# Shaping a nanobody interface with KhpA

The starting design is a 115-residue nanobody that sits across helices, loops and a strand of KhpA, an RNA-binding protein from Bacillota.

Target sequence: MKELLETIVFALVDEKDQVVITEEEDKDGNTVLKISAAPNDVGRIIGKNGNTITAIRKILRAYAVKQRKRVIVDVL

Starting nanobody: QLQLVESGGGLVQAGGSMRLSCAASRNADLGYVGWHRQAPGKQRELVAKIIVDETYYADSVKGRFTISRDNTKNTVYLQMNSLKVEDTAVYYCAAFDVDERKYYWGQGTQVTVSS

Residues are numbered sequentially along each chain, not by an antibody scheme. The binder's CDR1 reaches the target loop at N49. CDR2 lies against the target helix bearing I53, R57 and R61 and the strand from I72 to V75. CDR3 covers much of the target from P39 to K48 and reaches its last residue, L76.

All structures and effects here come from a structure prediction model, and binding has not been measured. Each design makes one edit to the incumbent, the best design so far, and is compared with it.

## CDR3 and the target's K48–N49 loop

Binder D99 forms a salt bridge with target K48. What happens when D99I replaces the acid with a hydrophobic side chain?

Prediction: Computed binding stays about level, and the incumbent remains. I99 rests against target K48, so nonpolar contact with the lysine may make up for the lost charge pair.

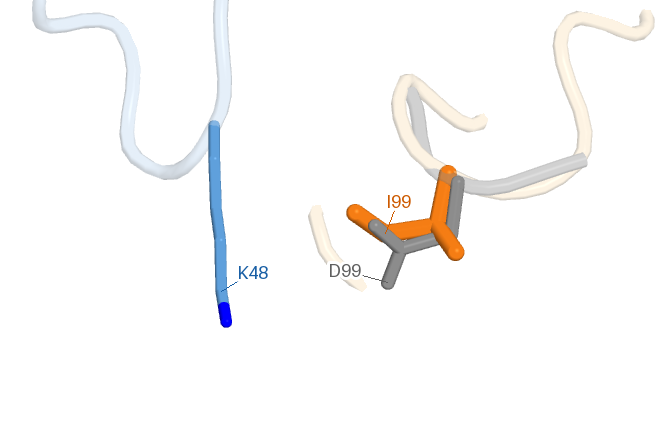
D99I beside target K48, with the old side chain in gray, the new one in orange and target residues in blue. Throughout, dashed lines are the polar contacts of just the one model drawn; the text counts only contacts that most of the models share.

Binder Y103 lies against target P39 and hydrogen-bonds to the backbone of target L76. How does Y103R fare?

Prediction: Predicted affinity is essentially unchanged, and the edit is not kept. R103 retains the backbone bond but leaves target P39. A new salt bridge between binder K62 and target D28 may offset that loss.

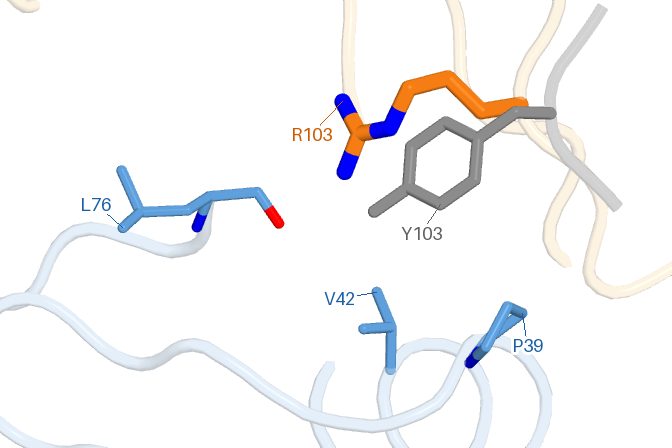
Y103R with target P39, V42 and L76.

Binder R101 touches target N40 and R44, placing two positive charges close together. What does the uncharged R101L do?

Prediction: Computed binding goes down. L101 contacts target N40 and G43, but binder V98 loses target G47 and binder Y103 loses target P39. Arginine may help seat CDR3 despite the nearby like charge.

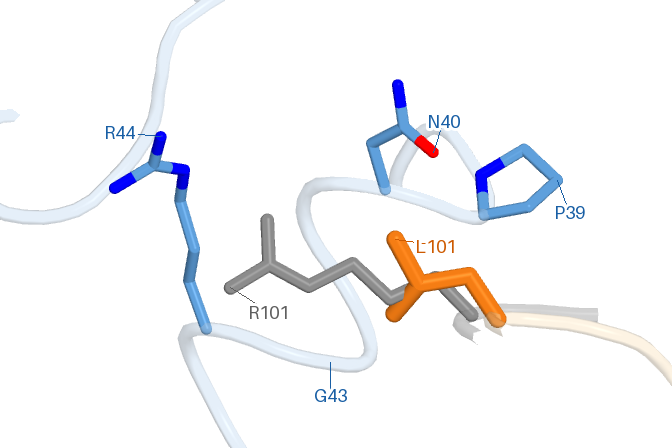
R101L with target P39, N40, G43 and R44.

D99Y puts an aromatic ring in place of the binder aspartate that pairs with target K48. What is the effect?

Prediction: The predicted effect is negative. Y99 makes no lasting contact with the target. Unlike isoleucine, it seems to give up the salt bridge with nothing in return.

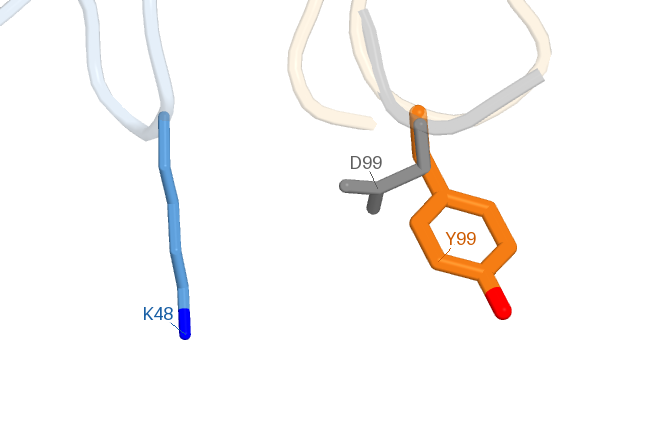
D99Y with target K48.

In CDR1, binder D29 hydrogen-bonds to the backbone of target N49. What follows from reversing its charge with D29R?

Prediction: There is a large predicted loss, and the model cannot place the binder reliably. Arginine is much longer than aspartate and cannot accept a backbone hydrogen bond, which probably makes it a poor partner for this loop.

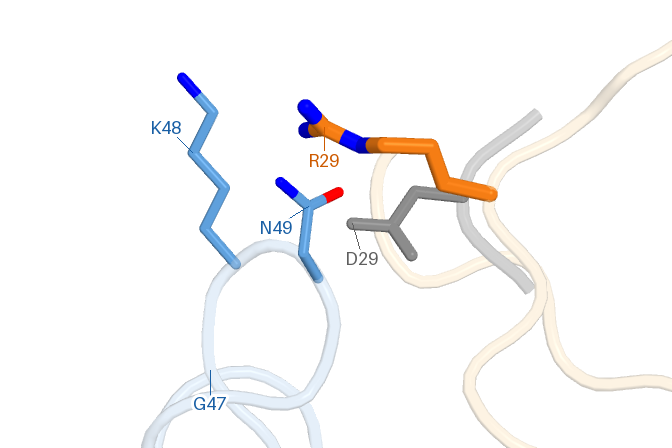
D29R with target G47, K48 and N49.

The ring of binder F96 covers target P39, V42 and G43. How does the smaller, more polar F96T compare?

Prediction: Predicted affinity decreases sharply, and the arrangement of the complex becomes uncertain. Target G43 has no side chain, leaving a surface that a broad ring can lie on. Threonine is probably too small to cover it.

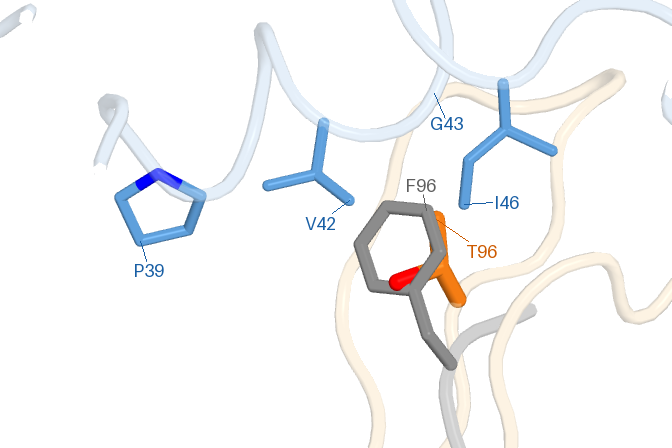
F96T with target P39, V42, G43 and I46.

## CDR2 and CDR1 along the helices and strand

Binder E54 lies along target R57 and forms a salt bridge with target R61. What does E54Y change?

Prediction: Computed binding goes up, and this design becomes the incumbent. Y54 settles against target I72 and D74, while binder D53 takes over the pairing with target R61. Binder R101 gains a hydrogen bond to the backbone of target N40, and binder D99 loses its bridge to target K48. The likely benefit is added packing on the strand while the helix's arginine keeps an acidic partner.

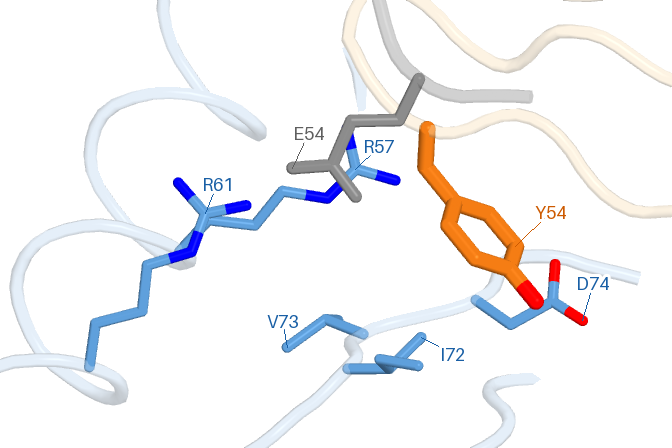
E54Y with target R57, R61, I72, V73 and D74.

Binder V52 fits against target G50 and I53. What comes of adding one carbon with V52L?

Prediction: The edit is predicted to weaken binding greatly, and no dependable placement emerges. The approach to target G50 may be too close to admit a longer side chain with different branching.

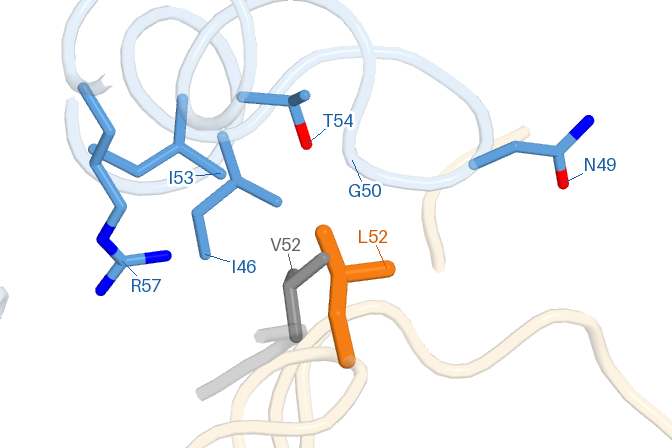
V52L with target I46, N49, G50, I53, T54 and R57.

Binder Y32, in CDR1, has no consistent contact with the target. Does Y32M make a difference?

Prediction: Predicted affinity increases, so Y32M joins E54Y in the incumbent. M32 reaches target I46. Its flexible, nonpolar chain can probably adapt to a hydrophobic surface that the rigid ring could not engage.

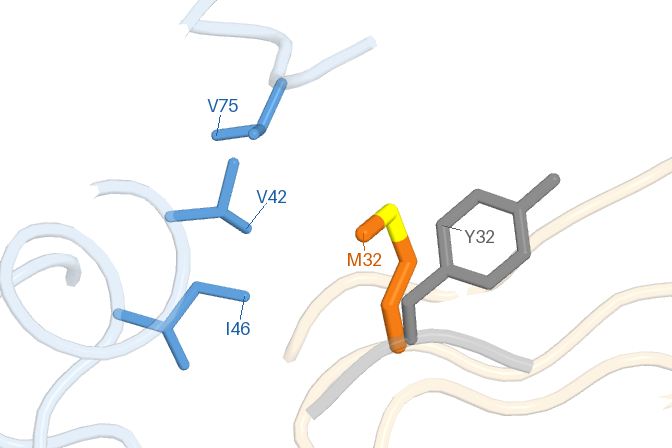
Y32M with target V42, I46 and V75.

Binder Y56 touches target R57 and the strand in the starting design, but has no stable target contact in the incumbent. What does removing its hydroxyl with Y56F do?

Prediction: The predicted effect is neutral, and Y56 stays. F56 also makes no regular contact, suggesting that the hydroxyl matters little in this arrangement.

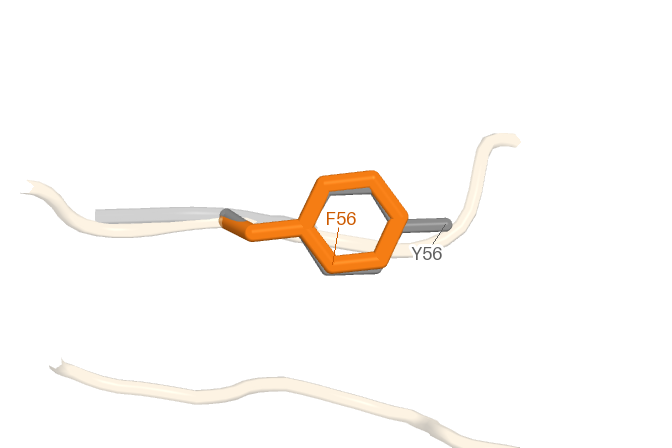
Y56F, with no target residue near enough to be drawn.

## Around target G43, I46 and V75

Binder R101 still touches target N40 and sits near the positive target R44. How does a short, neutral, polar replacement, R101N, compare?

Prediction: The result is a predicted loss, although N101 touches target N40 and hydrogen-bonds to the target backbone at N40 and G43. These contacts do not explain the decline. Since leucine also falls short, arginine's reach may matter.

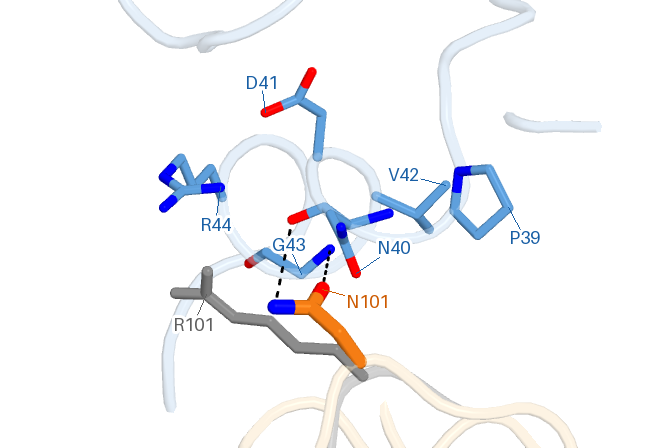
R101N with target P39, N40, D41, V42, G43 and R44.

Binder K49 forms a salt bridge with target D74 and a hydrogen bond to the backbone of target V75. What happens with the nonpolar K49L?

Prediction: Computed binding goes down steeply, and the model finds no convincing way to seat the binder. Leucine can make neither polar interaction, which is the likely cause.

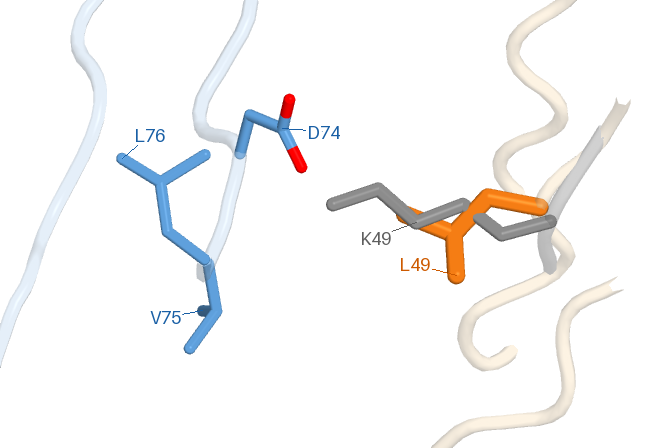
K49L overlaid on the incumbent's pose, with target D74, V75 and L76.

Binder V98 rests on target I46 and G47. How does the interface respond to the larger V98Y?

Prediction: Predicted affinity decreases. Y98 contacts target G43, G47 and K48 but no longer I46. Compact hydrophobic contact with that isoleucine appears to be worth more than a ring spread along the loop.

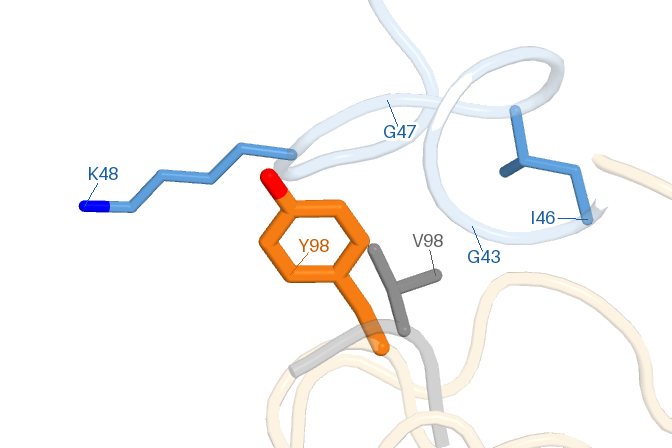
V98Y with target G43, I46, G47 and K48.

K49W puts an indole ring where the binder's lysine meets target D74 and the backbone of V75. Which way does computed binding move?

Prediction: The predicted effect is strongly negative, with no trustworthy arrangement of the two chains. Tryptophan has no charge to offer target D74, and its bulk may also crowd the site.

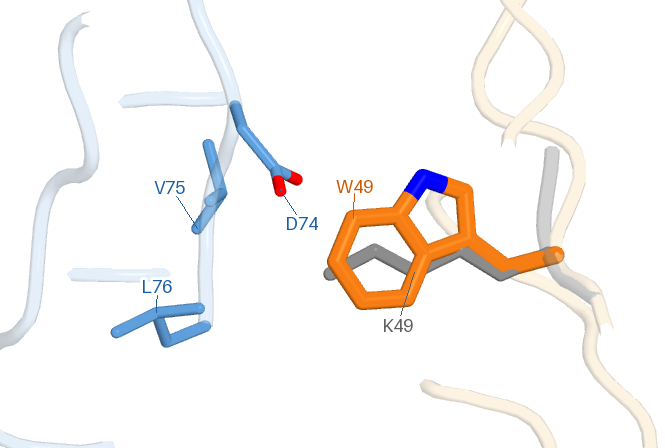
K49W overlaid on the incumbent's pose, with target D74, V75 and L76.

Binder M32 lies against target I46. What does M32Q, similar in length but polar, do?

Prediction: It is predicted to weaken binding. Q32 only grazes target I46 and V75, which suggests that methionine's nonpolar character matters as well as its length and flexibility.

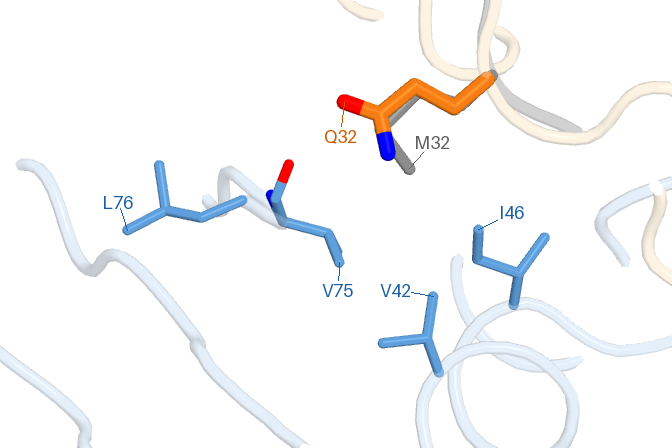
M32Q with target V42, I46, V75 and L76.

Binder I51 contacts target V75 and hydrogen-bonds through its own backbone to target R57. How does I51Y fare?

Prediction: The predicted loss is large. Y51 touches target R57 and V75 and hydrogen-bonds to target D74 and the V75 backbone. Its neighbors change partners: binder D53 loses its bridge to target R61 and meets target T54, while binder Y54 trades target D74 for R57. The ring probably disturbs CDR2 at a cost that its own bonds cannot repay.

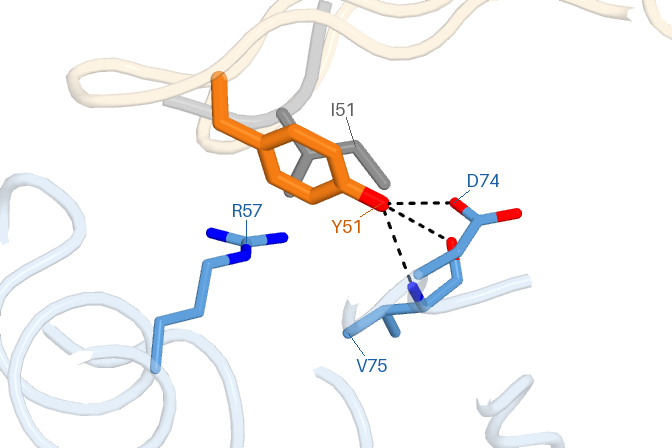
I51Y with target R57, D74 and V75.

Binder K49 engages target D74 and the V75 backbone through its charged tip. What is the effect of K49R, which is also positive?

Prediction: Computed binding goes down, though less than with leucine or tryptophan. R49 keeps both interactions, so the contacts alone do not account for the drop. Charge seems to matter most, with lysine's smaller tip perhaps fitting better.

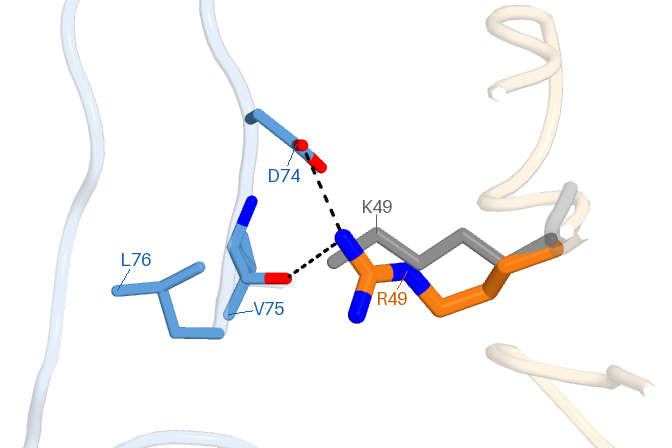
K49R with target D74, V75 and L76.

## The N49 loop and the strand edge

Binder D29 bonds to the backbone of target N49. What happens with D29T, which is short and polar but uncharged?

Prediction: Predicted affinity decreases greatly. T29 hardly reaches target N49. Binder D53 loses its bridge to target R61, binder V98 leaves target G47, and binder Y54 gains contact with target R57. Together with D29R, this suggests that the aspartate's hydrogen bond helps position the whole binder.

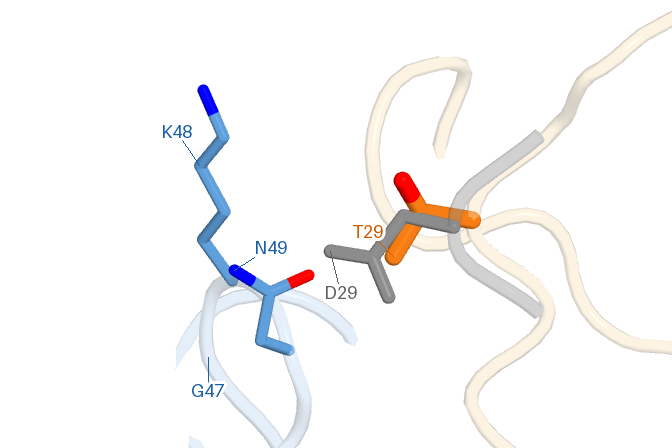
D29T with target G47, K48 and N49.

Binder I51 sits against target V75, its backbone bonded to target R57. What does trimming one carbon with I51V do?

Prediction: The edit is predicted to strengthen binding and is carried forward. V51 keeps both contacts, and binder M32 now also touches target L76. The smaller side chain may let this part of the binder settle closer to the target.

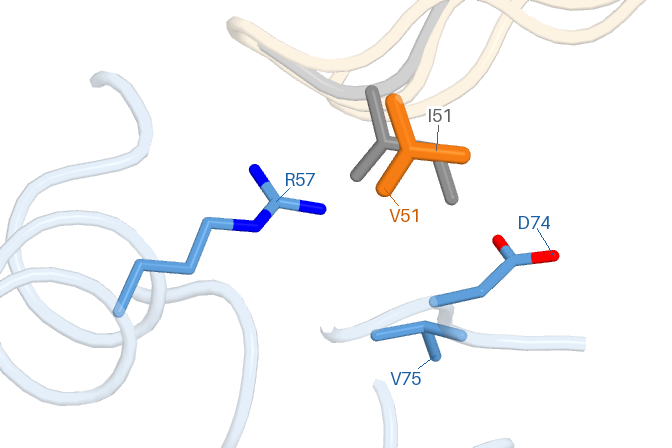
I51V with target R57, D74 and V75.

## The whole interface

The best design overall carries Y32M, I51V and E54Y. Its computed binding is far above that of the start, and its interface is modelled with confidence.

Final nanobody: QLQLVESGGGLVQAGGSMRLSCAASRNADLGMVGWHRQAPGKQRELVAKIVVDYTYYADSVKGRFTISRDNTKNTVYLQMNSLKVEDTAVYYCAAFDVDERKYYWGQGTQVTVSS

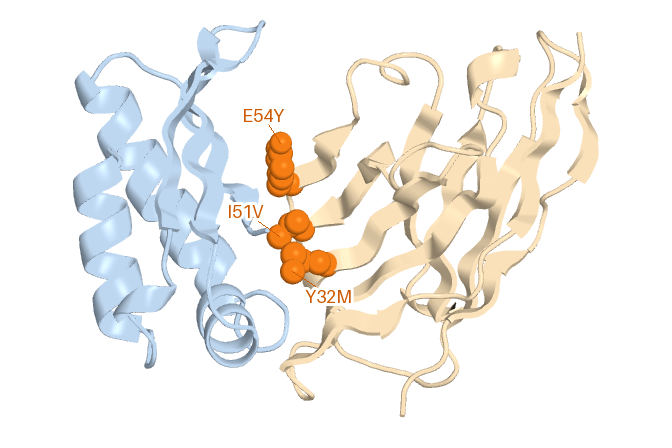
The final complex, with the target in pale blue, the binder in pale orange and the side chains changed by Y32M, I51V and E54Y as orange spheres.

The predictions favor a binder with precise polar anchors: aspartate at 29 for the backbone of target N49, and lysine at 49 for target D74 and the V75 backbone. Every replacement tried at either position lowers computed binding. Binder D53, never edited, pairs with target R57 and R61, while tyrosine at binder position 54 covers the strand.

Between these anchors, the predictions favor nonpolar side chains of closely matched size. Binder F96 supplies a broad ring over target P39, V42, G43 and I46, and binder M32 a flexible chain against target I46, V75 and L76. Compact valines suit binder positions 51, 52 and 98. At the CDR3 edge, arginine is preferred at 101 despite target R44, while binder positions 56, 99 and 103 tolerate some change.

The predictions argue against extra bulk at binder positions 51, 52 and 98, a small polar residue at 96, a polar one at 32, and tyrosine at 99. They also caution against judging an edit by its new hydrogen bonds alone, since these can come at the expense of neighboring contacts.